# Editing a nanobody against a bacterial family 2 glycosyl transferase

The target was a bacterial family 2 glycosyl transferase, possibly just one domain: MPHISIGVPFHNVEEYLPQCLESIIDQTFTDFEVIMVDDGSTDGSFEICQKYVAKDSRFKLFYQENGGVAKARNNCLRHMTGDFITWIDSDD

The starting nanobody, numbered sequentially, was: QVQLQESGGGLVQPGGSLRLSCAASGDFDSIHAVGWYRQAPGHQRELVAVKRRGRSPYYTESVKGRFTISRDNARKMVYLQMNSLKPEDTAVYYCNAFLPLDEGSTYRGNFYWGQGTQVTVSS

All structures were modelled, and every effect on binding is a prediction, not a measurement.

## His32Tyr

In the binder's CDR1, His32 lay against target Phe46 and Tyr63. With His32Tyr, the binder appeared to bind more tightly in the prediction, and this variant became the current lead. Tyrosine met the same two rings, so its contacts did not explain the gain.

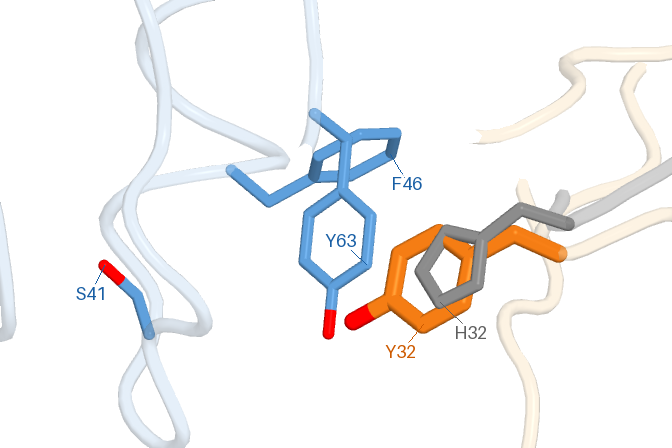
His32Tyr, with the old side chain gray, the new one orange, and target Ser41, Phe46 and Tyr63 blue. The close-ups each come from a single predicted structure, whose polar contacts are dashed; a bond that most other predictions lack is treated as absent in the text.

## Tyr58Phe, Leu101Ile and Tyr107Asn

CDR2's Tyr58 touched target Glu47 and Lys51. In CDR3, Leu101 contacted target Phe62, Tyr63, Asn75 and His79, while Tyr107 grazed Phe62 and His79. Together, the edits did not appreciably alter predicted affinity and were dropped. Only the His79 contact at position 101 disappeared, suggesting that these substitutions largely preserved the fit.

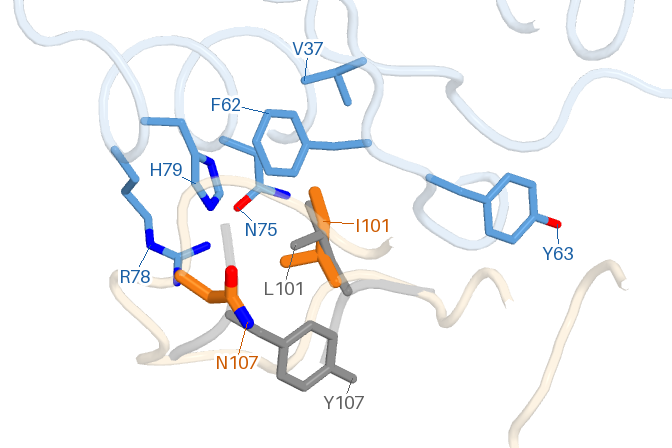
Leu101Ile and Tyr107Asn near target Phe62, Tyr63, Asn75 and His79.

## Arg55Leu

CDR2's Arg55 hydrogen-bonded to the backbone of target Thr42 and touched Asp43. With Arg55Leu, affinity was expected to increase, making this the current lead. Leucine simply rested on Thr42. Perhaps arginine's hydrogen bond had not repaid the cost of confining a long, charged side chain.

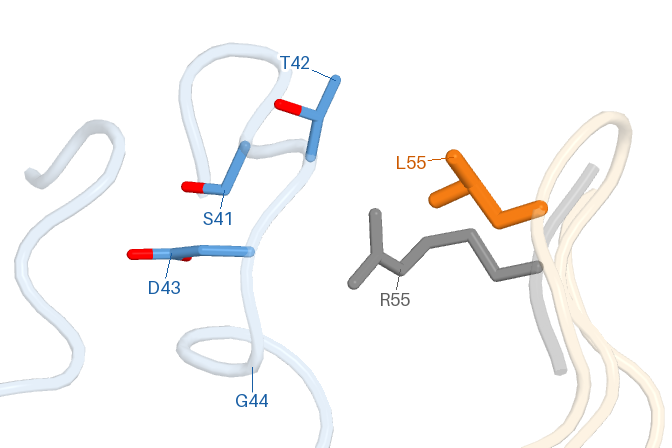
Arg55Leu beside target Thr42 and Asp43.

## Leu101Phe

Binder Leu101 sat among target Phe62, Tyr63, Asn75 and His79, with a backbone hydrogen bond to Tyr63. With Leu101Phe, the modelled binder appeared to bind less tightly, so leucine stayed. Phenylalanine kept the bond and reached target Arg78 but lost the packing against Phe62 and Tyr63. Its rigid ring probably fitted that space poorly.

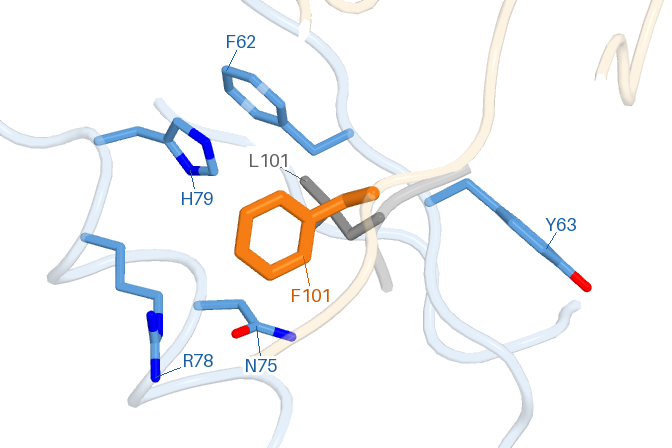
Leu101Phe among target Phe62, Tyr63, Asn75, Arg78 and His79.

## Phe98Met and Phe111Ile

In CDR3, Phe98 covered target Phe46, Leu61, Phe62 and Tyr63, and Phe111 touched Val53. The paired edits increased predicted affinity and were carried forward. Met98 retained target Phe46 and Leu61, Ile111 only brushed Leu61, and framework Arg45 gained a hydrogen bond to the backbone of target Ala54. Less bulk may have let the binder settle, though neither edit could be credited alone.

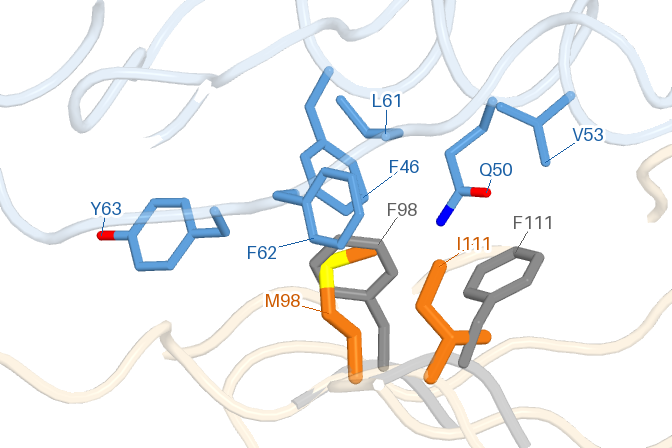
Phe98Met and Phe111Ile near target Phe46, Val53, Leu61, Phe62 and Tyr63.

## Val50Asn and Met98Leu

CDR2's Val50 lay against target Phe46 and Glu47, and binder Met98 against Phe46 and Leu61. With both edits, affinity was expected to rise, giving a new current lead. Leu98 kept methionine's partners, while Asn50 hydrogen-bonded to target Glu47 and Gln50. An amide plausibly suited this polar helix face, although the edits were not separated.

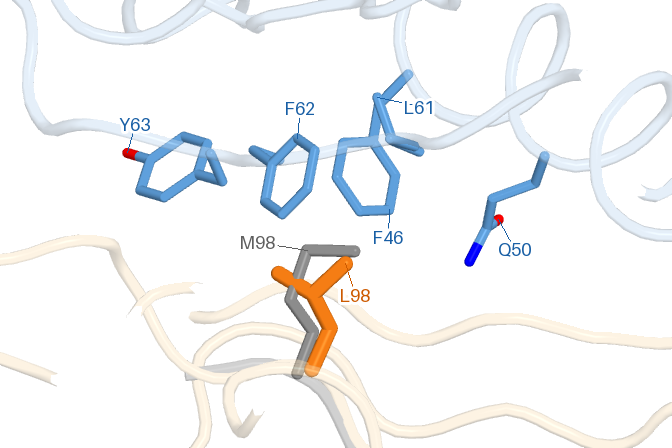
Met98Leu near target Phe46, Leu61 and Phe62.

## Tyr32Asn and Leu55Arg

Binder Tyr32 contacted target Phe46 and Tyr63, and binder Leu55 rested on Thr42. With these edits, predicted binding was far weaker, and both were dropped. Asn32 kept only Tyr63, and Arg55 touched Thr42 without hydrogen bonding. Binder Ala33 also lost target Phe46, and binder Arg53 lost its salt bridge to target Glu65, suggesting a disturbance across both loops.

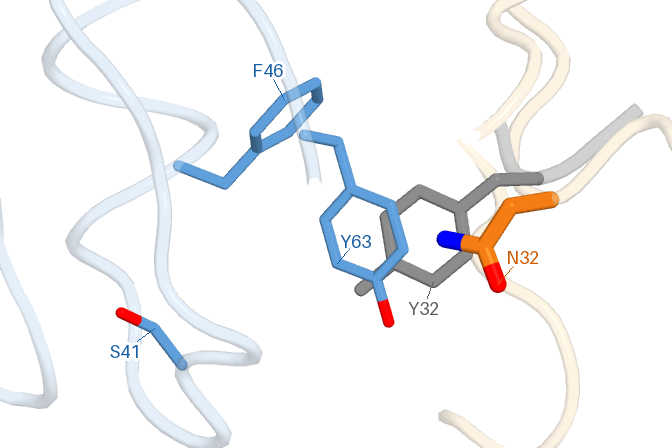
Tyr32Asn near target Phe46 and Tyr63.

## Leu55Ile, Glu103Lys and Asn110Ser

Binder Leu55 touched target Thr42. In CDR3, Glu103 had no stable partner and Asn110 just reached target Phe62. The edits left predicted affinity essentially unchanged and were not kept. Contacts were also unchanged, and the charge reversal probably mattered little because residue 103 remained unengaged.

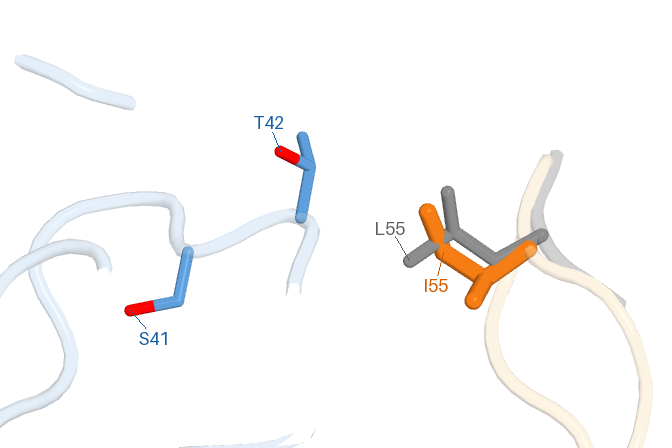
Leu55Ile beside target Ser41 and Thr42.

## Tyr58Trp, Glu103Asp and Asn110Trp

Binder Tyr58 lay against target Glu47 and hydrogen-bonded to Lys51, binder Glu103 was free, and binder Asn110 grazed target Phe62. With all three edits, affinity was expected to fall sharply, so the current lead stood. Asp103 gained a salt bridge to target Arg78, but Trp58 lost the hydrogen bond and Trp110 found no lasting partner. The binder's Arg45 hydrogen bond and Arg53 salt bridge also vanished. The bulky indoles may have unsettled the interface.

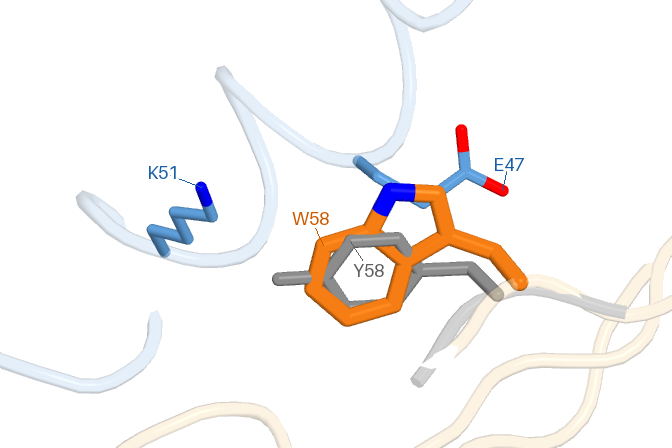
Tyr58Trp beside target Glu47 and Lys51.

## Asn50Val and Leu55Arg

Binder Asn50 hydrogen-bonded to target Glu47 and Gln50, and binder Leu55 touched Thr42. With both reverted, the modelled binder appeared to bind less tightly, and the variant was set aside. Val50 packed against target Phe46 and Glu47 but could not replace the hydrogen bonds. Arg55 regained its bond to Thr42, while binder Arg53 again lost target Glu65. Either reversion could have contributed.

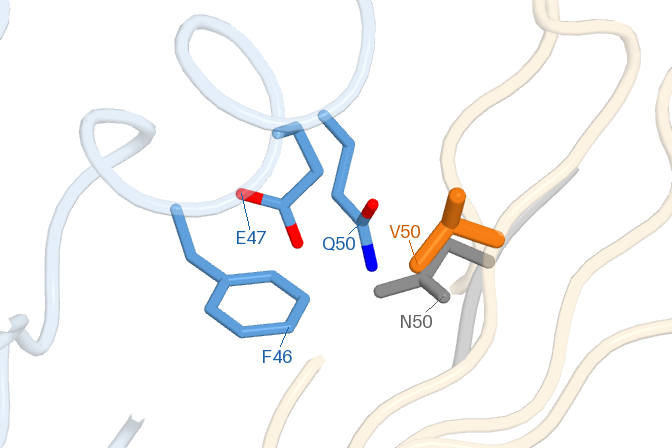
Asn50Val near target Phe46, Glu47 and Gln50.

## Ser56Pro, Leu98Met and Ile111Gly

CDR2's Ser56 had no stable contact, binder Leu98 touched target Phe46 and Leu61, and binder Ile111 skimmed Leu61. The combined edits increased predicted affinity and became the current lead. Met98 additionally reached target Phe62, while Pro56 and Gly111 made no lasting contact. Binder Asn110 now met target Val53 and Lys60 and hydrogen-bonded to the Phe59 backbone. Removing the neighboring side chain may have let it approach that strand, though no edit was isolated.

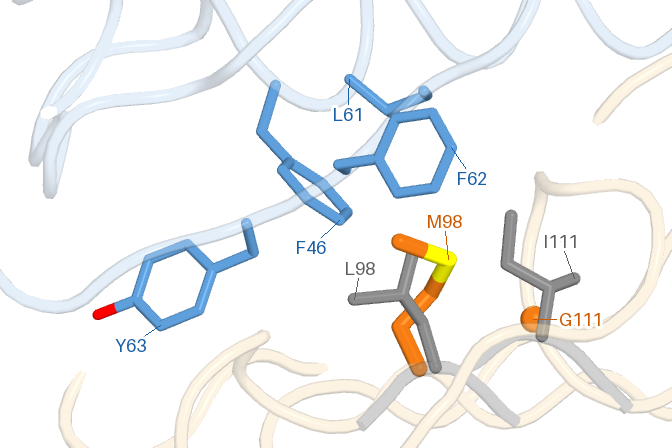
Leu98Met and Ile111Gly near target Phe46, Leu61 and Phe62.

## Tyr32Asn

Binder Tyr32 still lay against target Phe46 and Tyr63. With Tyr32Asn alone, affinity was expected to stay about level, and tyrosine was retained. Asparagine kept only Tyr63, so the ring seemed dispensable here. The earlier large drop may therefore have involved Leu55Arg or the different background.

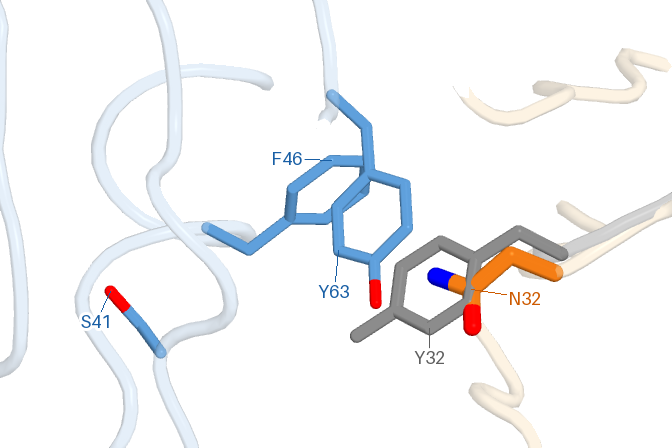
Tyr32Asn beside target Ser41, Phe46 and Tyr63.

## Ala33His

CDR1's Ala33 sat against target Phe46. With Ala33His, the binder was predicted to bind less tightly, so alanine stayed. Histidine still touched Phe46, but binder Asn50 lost its packing against target Glu47. The larger side chain probably crowded a close fit.

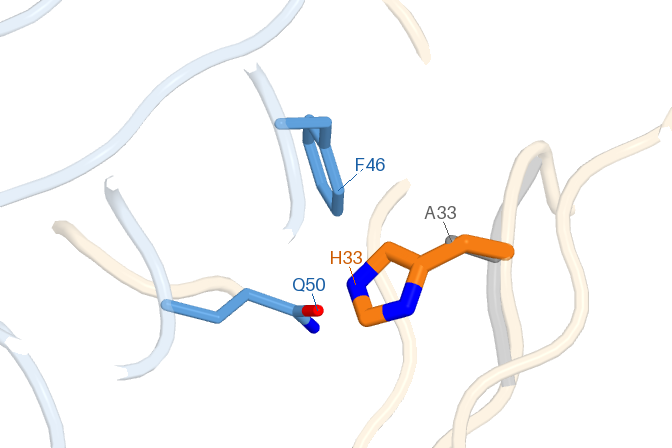
Ala33His near target Phe46 and Gln50.

## Tyr32Val and Met98Tyr

Binder Tyr32 and Met98 shared target Phe46, with Tyr32 also touching Tyr63 and Met98 touching Leu61 and Phe62. These edits made little difference to predicted affinity and were not adopted. Val32 kept Tyr63, and Tyr98 kept Phe46 and Leu61, apparently covering enough of the hydrophobic patch.

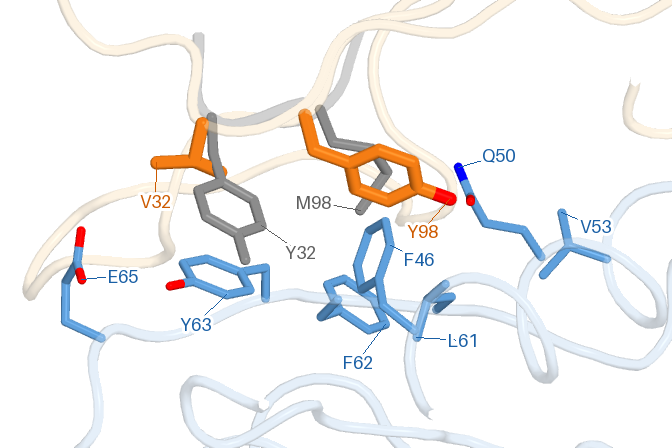
Tyr32Val and Met98Tyr near target Phe46, Leu61, Phe62 and Tyr63.

## Tyr32Lys and Met98Asp

Between them, binder Tyr32 and Met98 covered target Phe46, Leu61, Phe62 and Tyr63. With both edits, affinity was expected to drop steeply, and the current lead was kept. Lys32 formed a salt bridge with target Glu65, Asp98 had no stable contact, and the binder shifted position. Charged groups probably could not replace nonpolar packing on this patch.

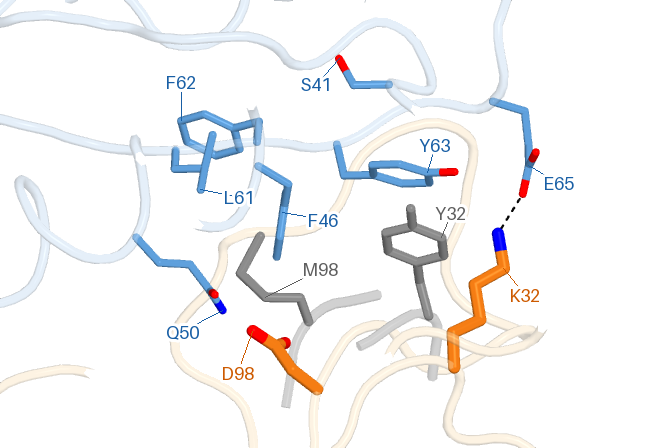
Tyr32Lys and Met98Asp near target Phe46, Leu61, Phe62, Tyr63 and Glu65.

## Leu55Gln

Binder Leu55 rested on target Thr42. With Leu55Gln, the modelled binder appeared to bind about as tightly, and leucine remained. Glutamine made the same contact, suggesting that this site did not require a hydrophobic residue.

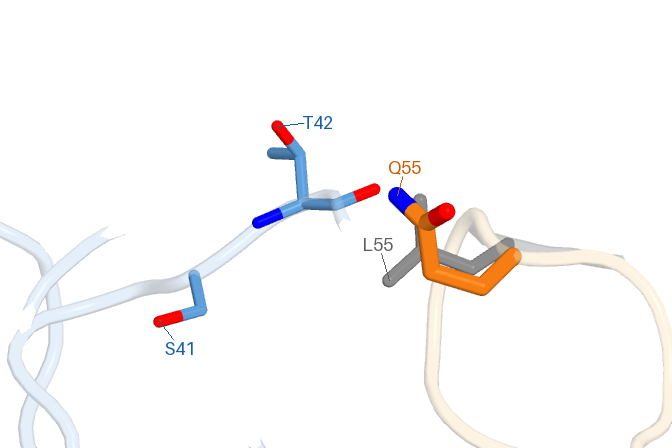
Leu55Gln beside target Ser41 and Thr42.

## The final design

The best design overall carried His32Tyr, Val50Asn, Arg55Leu, Ser56Pro, Phe98Met and Phe111Gly. It was predicted to bind far better than the starting nanobody, with a confidently modelled interface.

Its sequence was: QVQLQESGGGLVQPGGSLRLSCAASGDFDSIYAVGWYRQAPGHQRELVANKRRGLPPYYTESVKGRFTISRDNARKMVYLQMNSLKPEDTAVYYCNAMLPLDEGSTYRGNGYWGQGTQVTVSS

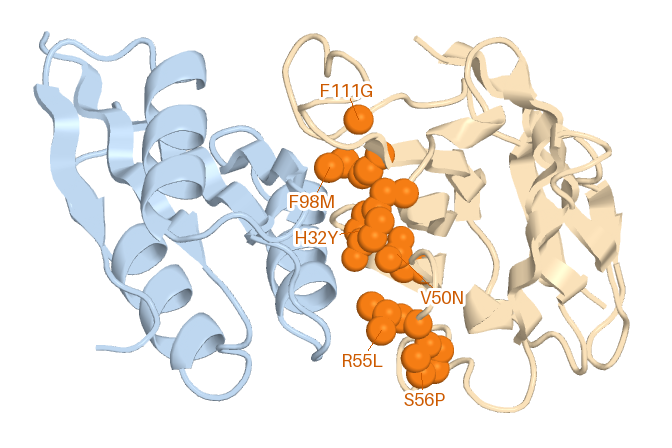
The final complex, with the target pale blue, the binder pale orange, and side chains that differ from the start as orange spheres.

## What this target wants from a binder

The predictions favored uncharged cover over target Phe46, Leu61, Phe62 and Tyr63. On the binder, that meant a largely nonpolar residue such as methionine at 98, a small alanine at 33, and leucine or isoleucine at 101, whose backbone bonded to target Tyr63. Position 32 carried tyrosine but tolerated smaller neutral residues in the final background.

Around that patch, the favored design paired polar groups. Binder Asn50 and Tyr37 hydrogen-bonded to target Gln50, Asn50 and Arg52 engaged target Glu47, Tyr58 bonded to target Lys51, and Arg53 met target Glu65. Binder Asn110, beside Gly111, bonded to the backbone of target Phe59 and Leu61. Binder position 55 did best with a medium-sized neutral side chain.

The predictions disfavored histidine at 33, phenylalanine at 101 and arginine at 55 in the binder. They also disfavored combinations placing tryptophans at 58 and 110 or charges at 32 and 98, even when a new salt bridge formed.